Nanobody variants against the Pseudomonas toxin RelE

The target, the addiction module toxin RelE from Pseudomonas: MSDIYIRYTDLAQSSLEDQVEHLSLYQDFTQAMLRVSNLIDTIQDKLLSAPLGYPISPQLSDLGVLHYRELNTDGYRVFYEIVEADNAIVVKLVLGSKQSVESALIRYCLLQPI

The starting binder, a 126-residue nanobody: QVQLVESGGGLVQPGGSLRLSCAASGFTFDDNAILSMGWFRQAPGQGLEAVAAISLLLRLKYYADSVKGRFTISRDNSKNTLYLQMNSLRAEDTAVYYCAANRRFDPGDPGVFDYWGQGTLVTVSS

Co-folded model of the target and the binder:
């Protein structure tokens, strides 16, 4: 029996890297990396302790994406799903609280293979 | 159980190149159990100095100012191995080099790294 684990899609990784780049405009790169690393620790802790503990995302549902859940923590929105076949929590996208979901999907979808 | 094994140290002349390897076992680079790895060094009579580090998840790299432009940290997920390519070596690069891994990321503080290798000696001398 394997334990549930977390993985991050390429989109999620890119969005986290973009958060580091964005924070680096206002603080040094090492501090920006530490801030995002602490966010990742929090994501790991919260999702592993309560994978089903957060609601289906209203914002993604309005855009026709109906089964991703949304964790709001530390000023960020974390979009994820549970893939039961893999016993996995899959983080799909991480956005700041003021970022537009629609604009982010356009930006990141154009950077992913269609 | 996490284990780290360094190799590739040796004697090299100033201006030369050397590649260090760190074979990891007990975790994989993409399982998110370990979020950062790095290289530290200790010269005779000195404390540990951070050389380079990488975030395994964020794919971001950190280098000490003394090695920036000369050293390159990289990894090969298929071999579960971390590398340090050291170019334009100088006498002051002589040290024991340690591979380290951490469940969290902090590029500058050796005291927070959870797992350490045994070290490999690099000597830069004529």

The site is mostly helical. Target Leu16, Val20, Phe29, Met33, Val36 and Ile40 offer nonpolar surface, Glu17, Asp41 and Asp45 carry negative charge, and a strand contributes Ile6 to Tyr8. The binder reaches it with all three loops, CDR1 to CDR3. Numbering runs sequentially along each chain, not by an antibody scheme, and all mutations are in the binder. Structures and effects on binding alike are computed predictions, not measurements.

1. The first round tries L35K + R59N. Binder Leu35 in CDR1 grazes target Ile40 and Asp41, while Arg59 in CDR2 hydrogen-bonds to target Gln13 and forms a salt bridge with Glu17. With both mutations in place, the binder is predicted to bind worse, and the start remains the running best. No reliable pose emerges. A charge beside nonpolar Ile40 may be costly.

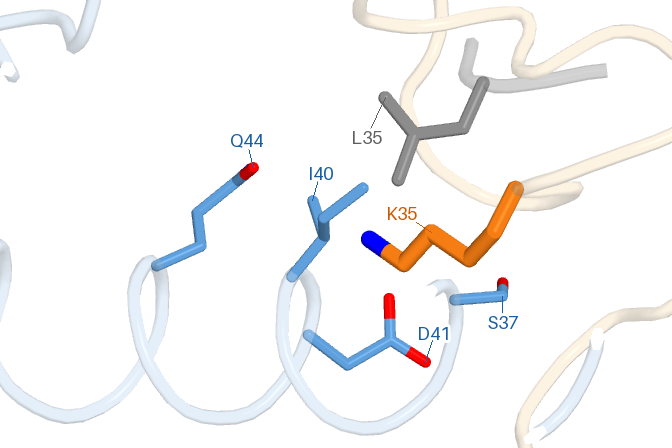
L35K near target Ser37, Ile40, Asp41 and Gln44, with the old side chain gray, the new one orange and target residues blue. Dashes in these pictures mark polar contacts in a single prediction; the description keeps to bonds found in a majority of the models.

2. R59N + R104Y removes the same Arg59 side chain and replaces CDR3 Arg104, which rests against target Asp41. The prediction is an improvement, and the pair is carried forward. Binder Tyr104 also lies against Asp41, Asn59 only brushes target Glu17, and binder Leu58 now reaches that glutamate. The Arg59 salt bridge appears dispensable, though neither mutation can take sole credit.

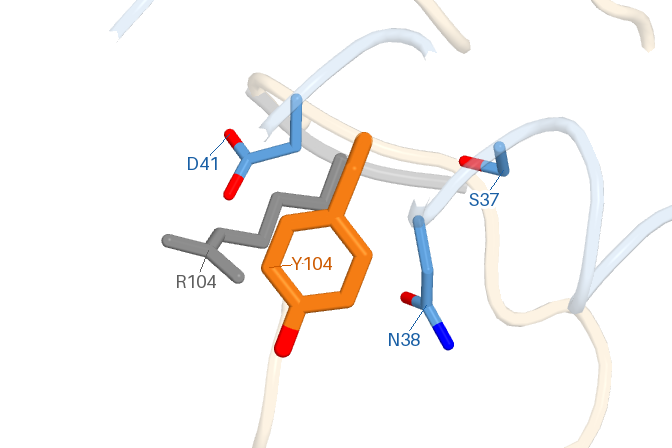
R104Y beside target Ser37, Asn38 and Asp41.

3. F105Y adds a hydroxyl to CDR3 Phe105, which contacts target Met33 and hydrogen-bonds through its backbone to Ser37. This binder is modelled as a far weaker hit than the running best and is dropped. Its placement is uncertain, but the ring may occupy a spot unsuited to a polar tip.

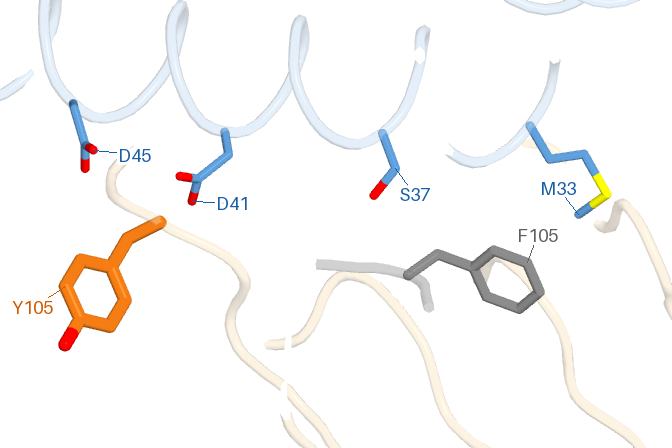
F105Y laid onto the earlier design's pose, with target Met33, Ser37, Asp41 and Asp45.

4. L57Q + F105W changes that ring along with CDR2 Leu57, which nestles against target Tyr8, Gln13 and Ile40. The variant is predicted to lower affinity sharply and is set aside, with no dependable pose. Added polarity at position 57, added bulk at 105, or both could be responsible.

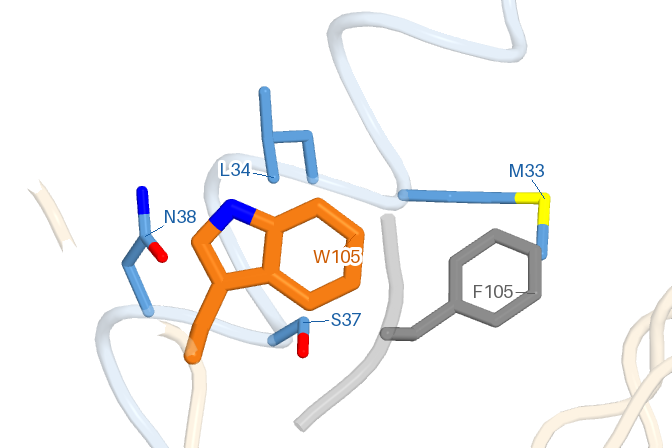
F105W laid onto the earlier design's pose, with target Met33, Leu34, Ser37 and Asn38.

5. S36G + L60F alters CDR1 Ser36, which has no lasting target contact, and CDR2 Leu60, which touches target Val20. With these in place, the binder is expected to bind better and becomes the running best. Phe60 spans target Val20 and Met33, and binder Tyr104 gains a hydrogen bond to target Asp45. Wider nonpolar coverage may help, or Gly36, still without steady contact, may act through loop shape.

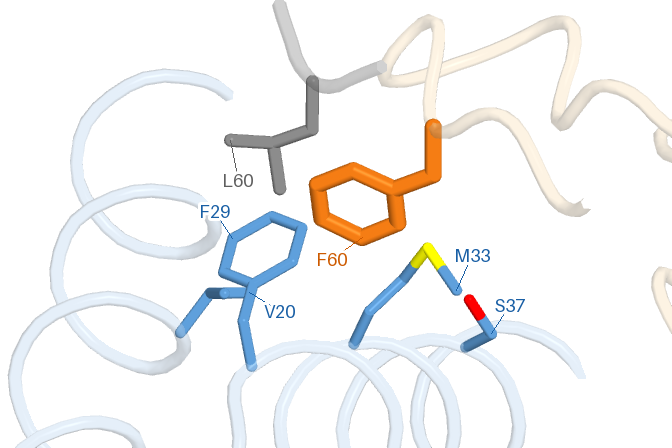
L60F among target Val20, Phe29, Met33 and Ser37.

6. L57N + K61R replaces binder Leu57, still against target Tyr8, Gln13 and Ile40, and CDR2 Lys61, which skims target Met33. The computed result is a large regression, so the running best stands. The complex cannot be placed with confidence. Losing leucine's nonpolar contact seems the likelier cause, although it is not isolated.

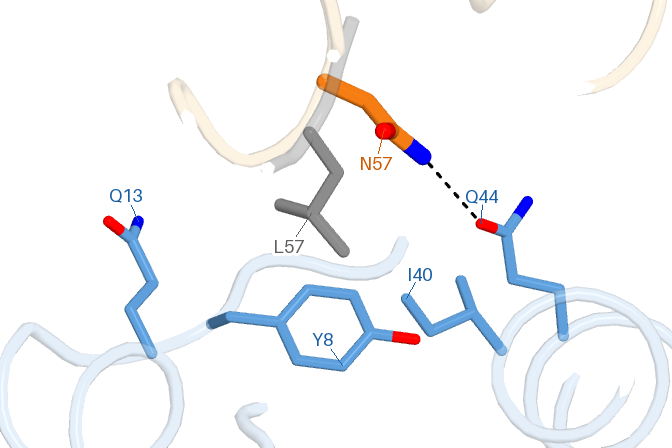
L57N with target Tyr8, Gln13, Ile40 and Gln44.

7. L35Q puts an amide where binder Leu35 now leans on target Gln44. This binder is predicted to be a comparable hit to the running best and is not kept. Gln35 hydrogen-bonds to target Ser37 and touches Ile40, while binder Tyr104 loses target Asp45. Gains and losses may cancel, since new hydrogen bonds must also repay the cost of displacing water.

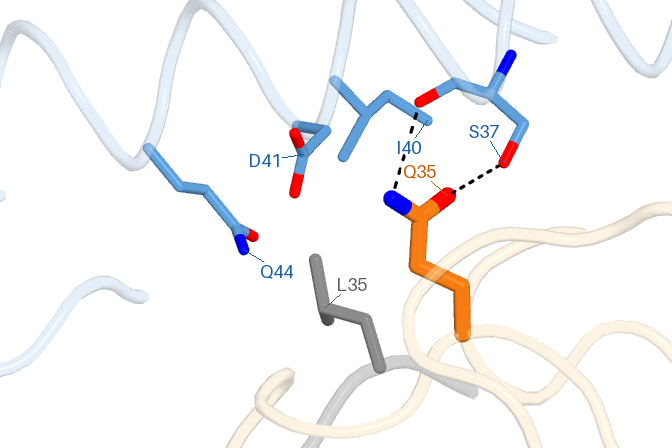
L35Q with target Ser37, Ile40, Asp41 and Gln44.

8. Y104R restores arginine where binder Tyr104 contacts target Asp41 and hydrogen-bonds to Asp45. The variant is computed to enhance affinity and is carried forward. Arg104 hydrogen-bonds to target Asn38, and binder residues 58 to 60 all engage target Glu17. Positive charge probably suits the nearby aspartates. This hints that R59N drove the gain in round 2, though the background differs.

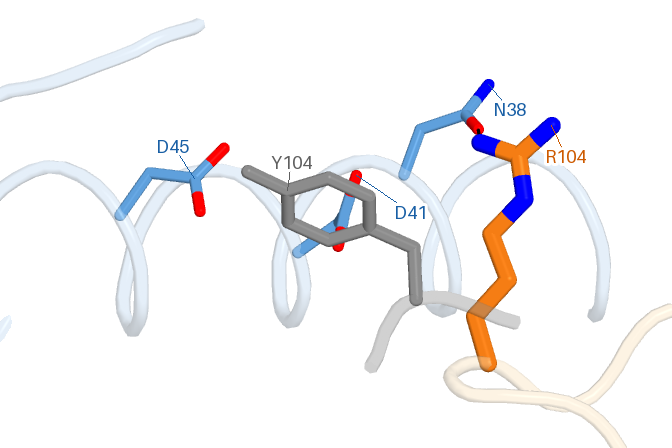
Y104R with target Asn38, Asp41 and Asp45.

9. F60Y adds a hydroxyl to binder Phe60, which now touches target Glu17, Val20, Phe29 and Met33. With it in place, the binder is predicted to bind worse, so phenylalanine stays. Tyr60 keeps the nonpolar partners but loses Glu17, and binder Leu58 loses target Gln13. The hydroxyl may nudge the loop out of position.

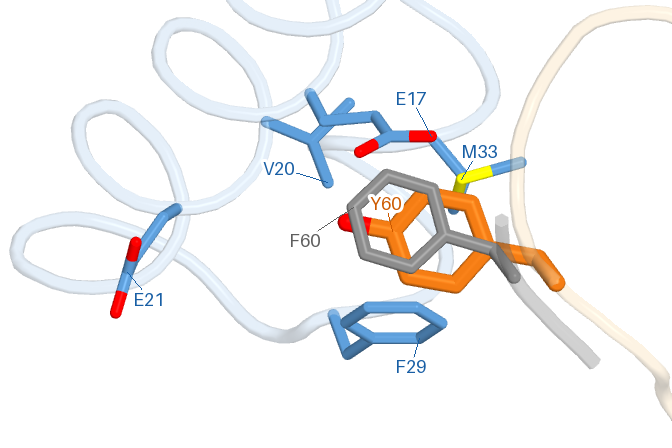
F60Y with target Glu17, Val20, Phe29 and Met33.

10. This round tries N32D + R103K. CDR1 Asn32 hydrogen-bonds to the target's Ile6 backbone, touches Tyr8 and bonds through its own backbone to Gln44. CDR3 Arg103 forms salt bridges with target Asp41 and Asp45. The prediction is a regression, and neither mutation is kept. Asp32 shifts to target Arg7 and the Tyr8 backbone, while Lys103 finds no stable partner. Lysine may lack the reach of arginine's broad charged group, but either mutation could account for the loss.

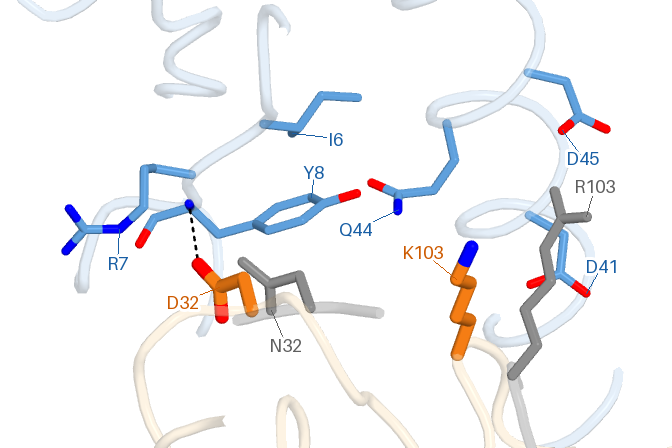
N32D + R103K with target Ile6, Arg7, Tyr8, Asp41, Gln44 and Asp45.

11. L57F + R103K enlarges the leucine facing target Tyr8, Gln13 and Ile40 and again replaces the arginine bridging target Asp41 and Asp45. This binder is modelled as a much weaker hit and is discarded. It has no trustworthy pose. The ring may crowd a leucine-sized space, adding to any cost of Lys103.

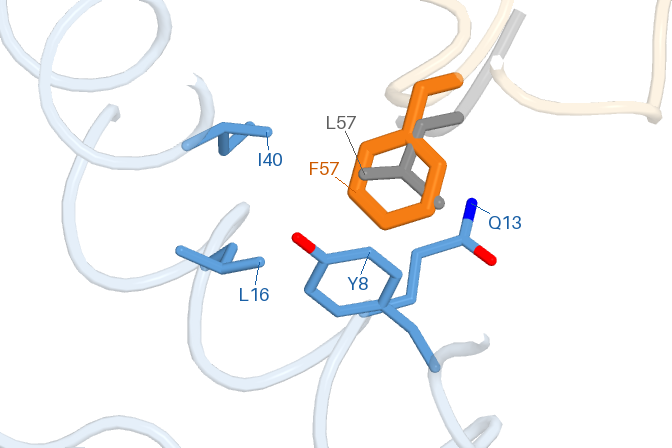
L57F with target Tyr8, Gln13, Leu16 and Ile40.

12. L57F + F60H pairs the same Leu57 mutation with a change to the ring covering target Val20, Phe29 and Met33. The variant is predicted to lower affinity greatly and is not retained. Again the pose is unresolved. Phe57 is the shared suspect, though polar histidine may also suit its patch poorly.

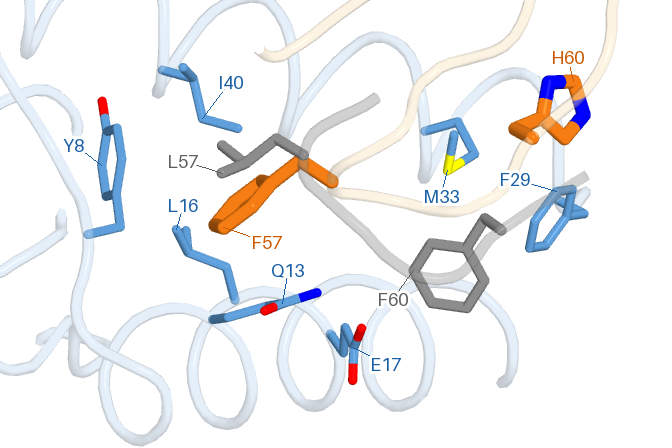
L57F + F60H with target Tyr8, Gln13, Phe29, Met33 and Ile40.

13. L35K + F60L changes binder Leu35, now in light contact with target Ile40 and Gln44, and Phe60 on the Val20 patch of the target. With both in place, the binder is expected to bind far worse, and the running best holds. Lys35 lies against Ile40, while Leu60 keeps target Val20 and Met33. As in round 1, charge against nonpolar surface is a plausible cause.

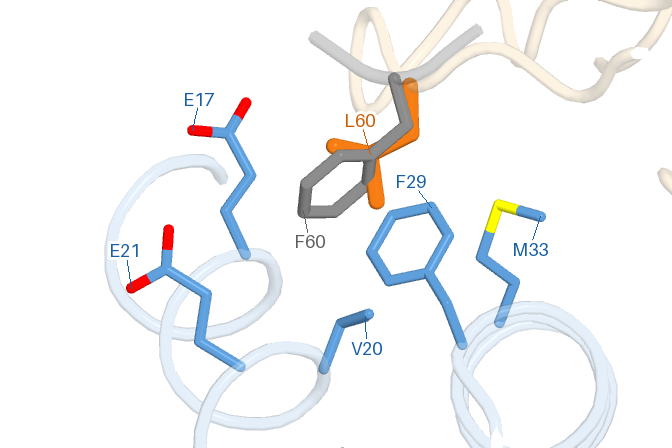
F60L with target Glu17, Val20, Phe29 and Met33.

14. N32F + L35M replaces binder Asn32, bonded to target Ile6 and Gln44, and the lightly engaged Leu35. The computed outcome is a steep regression, so both are dropped. Each new side chain touches target Tyr8, and Met35 also meets Gln44, but the hydrogen bonds at position 32 vanish. Nonpolar contact may be a poor substitute for them.

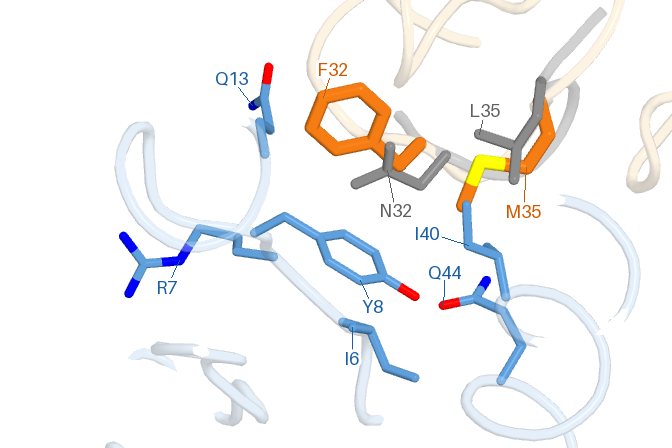
N32F + L35M with target Ile6, Tyr8, Ile40 and Gln44.

15. F60L + G111S shrinks the side chain touching target Glu17, Val20, Phe29 and Met33 and alters CDR3 Gly111, which has no persistent target contact. This binder is predicted to be a stronger hit and becomes the running best. Leu60 retains Val20 and Met33, and Ser111 gains no steady partner, so the contacts do not explain the gain. The result does point toward Lys35 as the problem in round 13.

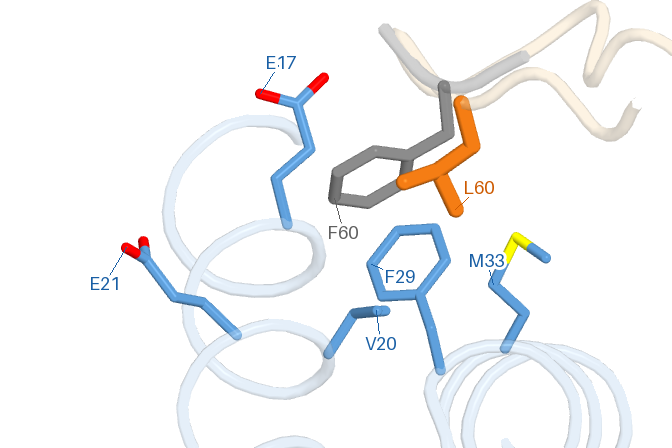
F60L beside target Glu17, Val20, Glu21, Phe29 and Met33.

16. L57E + D106I replaces binder Leu57, against target Tyr8, Gln13 and Ile40, and CDR3 Asp106, which just reaches target Leu34. The variant is predicted to lower affinity severely and is rejected. No credible pose results. Burying a carboxylate at position 57 would probably be costly, though Ile106 may contribute.

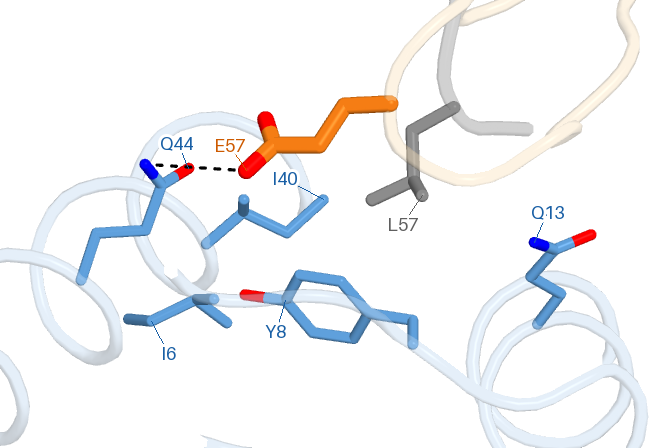
L57E with target Ile6, Tyr8, Gln13, Ile40 and Gln44.

The best design overall comes from round 15. It differs from the start by S36G + R59N + G111S and is predicted to bind far better, with a confidently modelled interface.

Its sequence: QVQLVESGGGLVQPGGSLRLSCAASGFTFDDNAILGMGWFRQAPGQGLEAVAAISLLLNLKYYADSVKGRFTISRDNSKNTLYLQMNSLRAEDTAVYYCAANRRFDPGDPSVFDYWGQGTLVTVSS

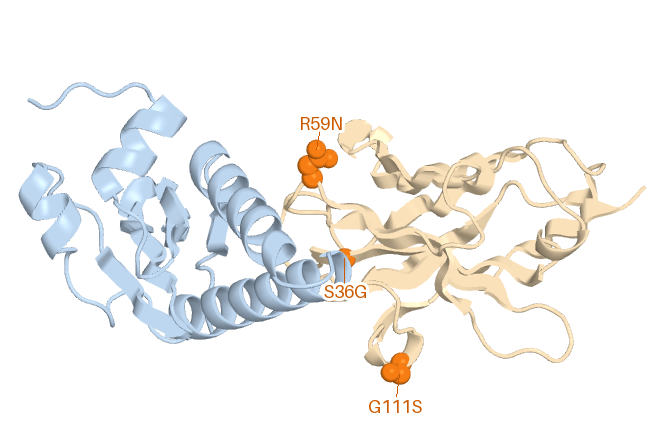
The final complex, with the target pale blue, the binder pale orange and side chains that differ from the start as orange spheres.

Against this target, the predictions favor a nonpolar CDR2: Leu57 on target Tyr8, Gln13 and Ile40, Leu58 on target Leu16 and Ile40, and leucine or phenylalanine at position 60 over target Val20 and Met33. Binder position 59 needs no charge, as asparagine there bonds to target Glu17 through its backbone. In CDR1 they favor Asn32 hydrogen-bonding to the target's strand, and leucine or glutamine at 35. In CDR3 they favor Phe105 on target Met33, with arginines at 103 and 104 facing target Asp41 and Asn38.

The predictions argue directly against tyrosine at binder positions 60 and 105. On the weaker evidence of paired mutations, they also discourage replacing Leu57 with a polar, charged or aromatic residue, placing lysine at 35 or 103, and giving up Asn32.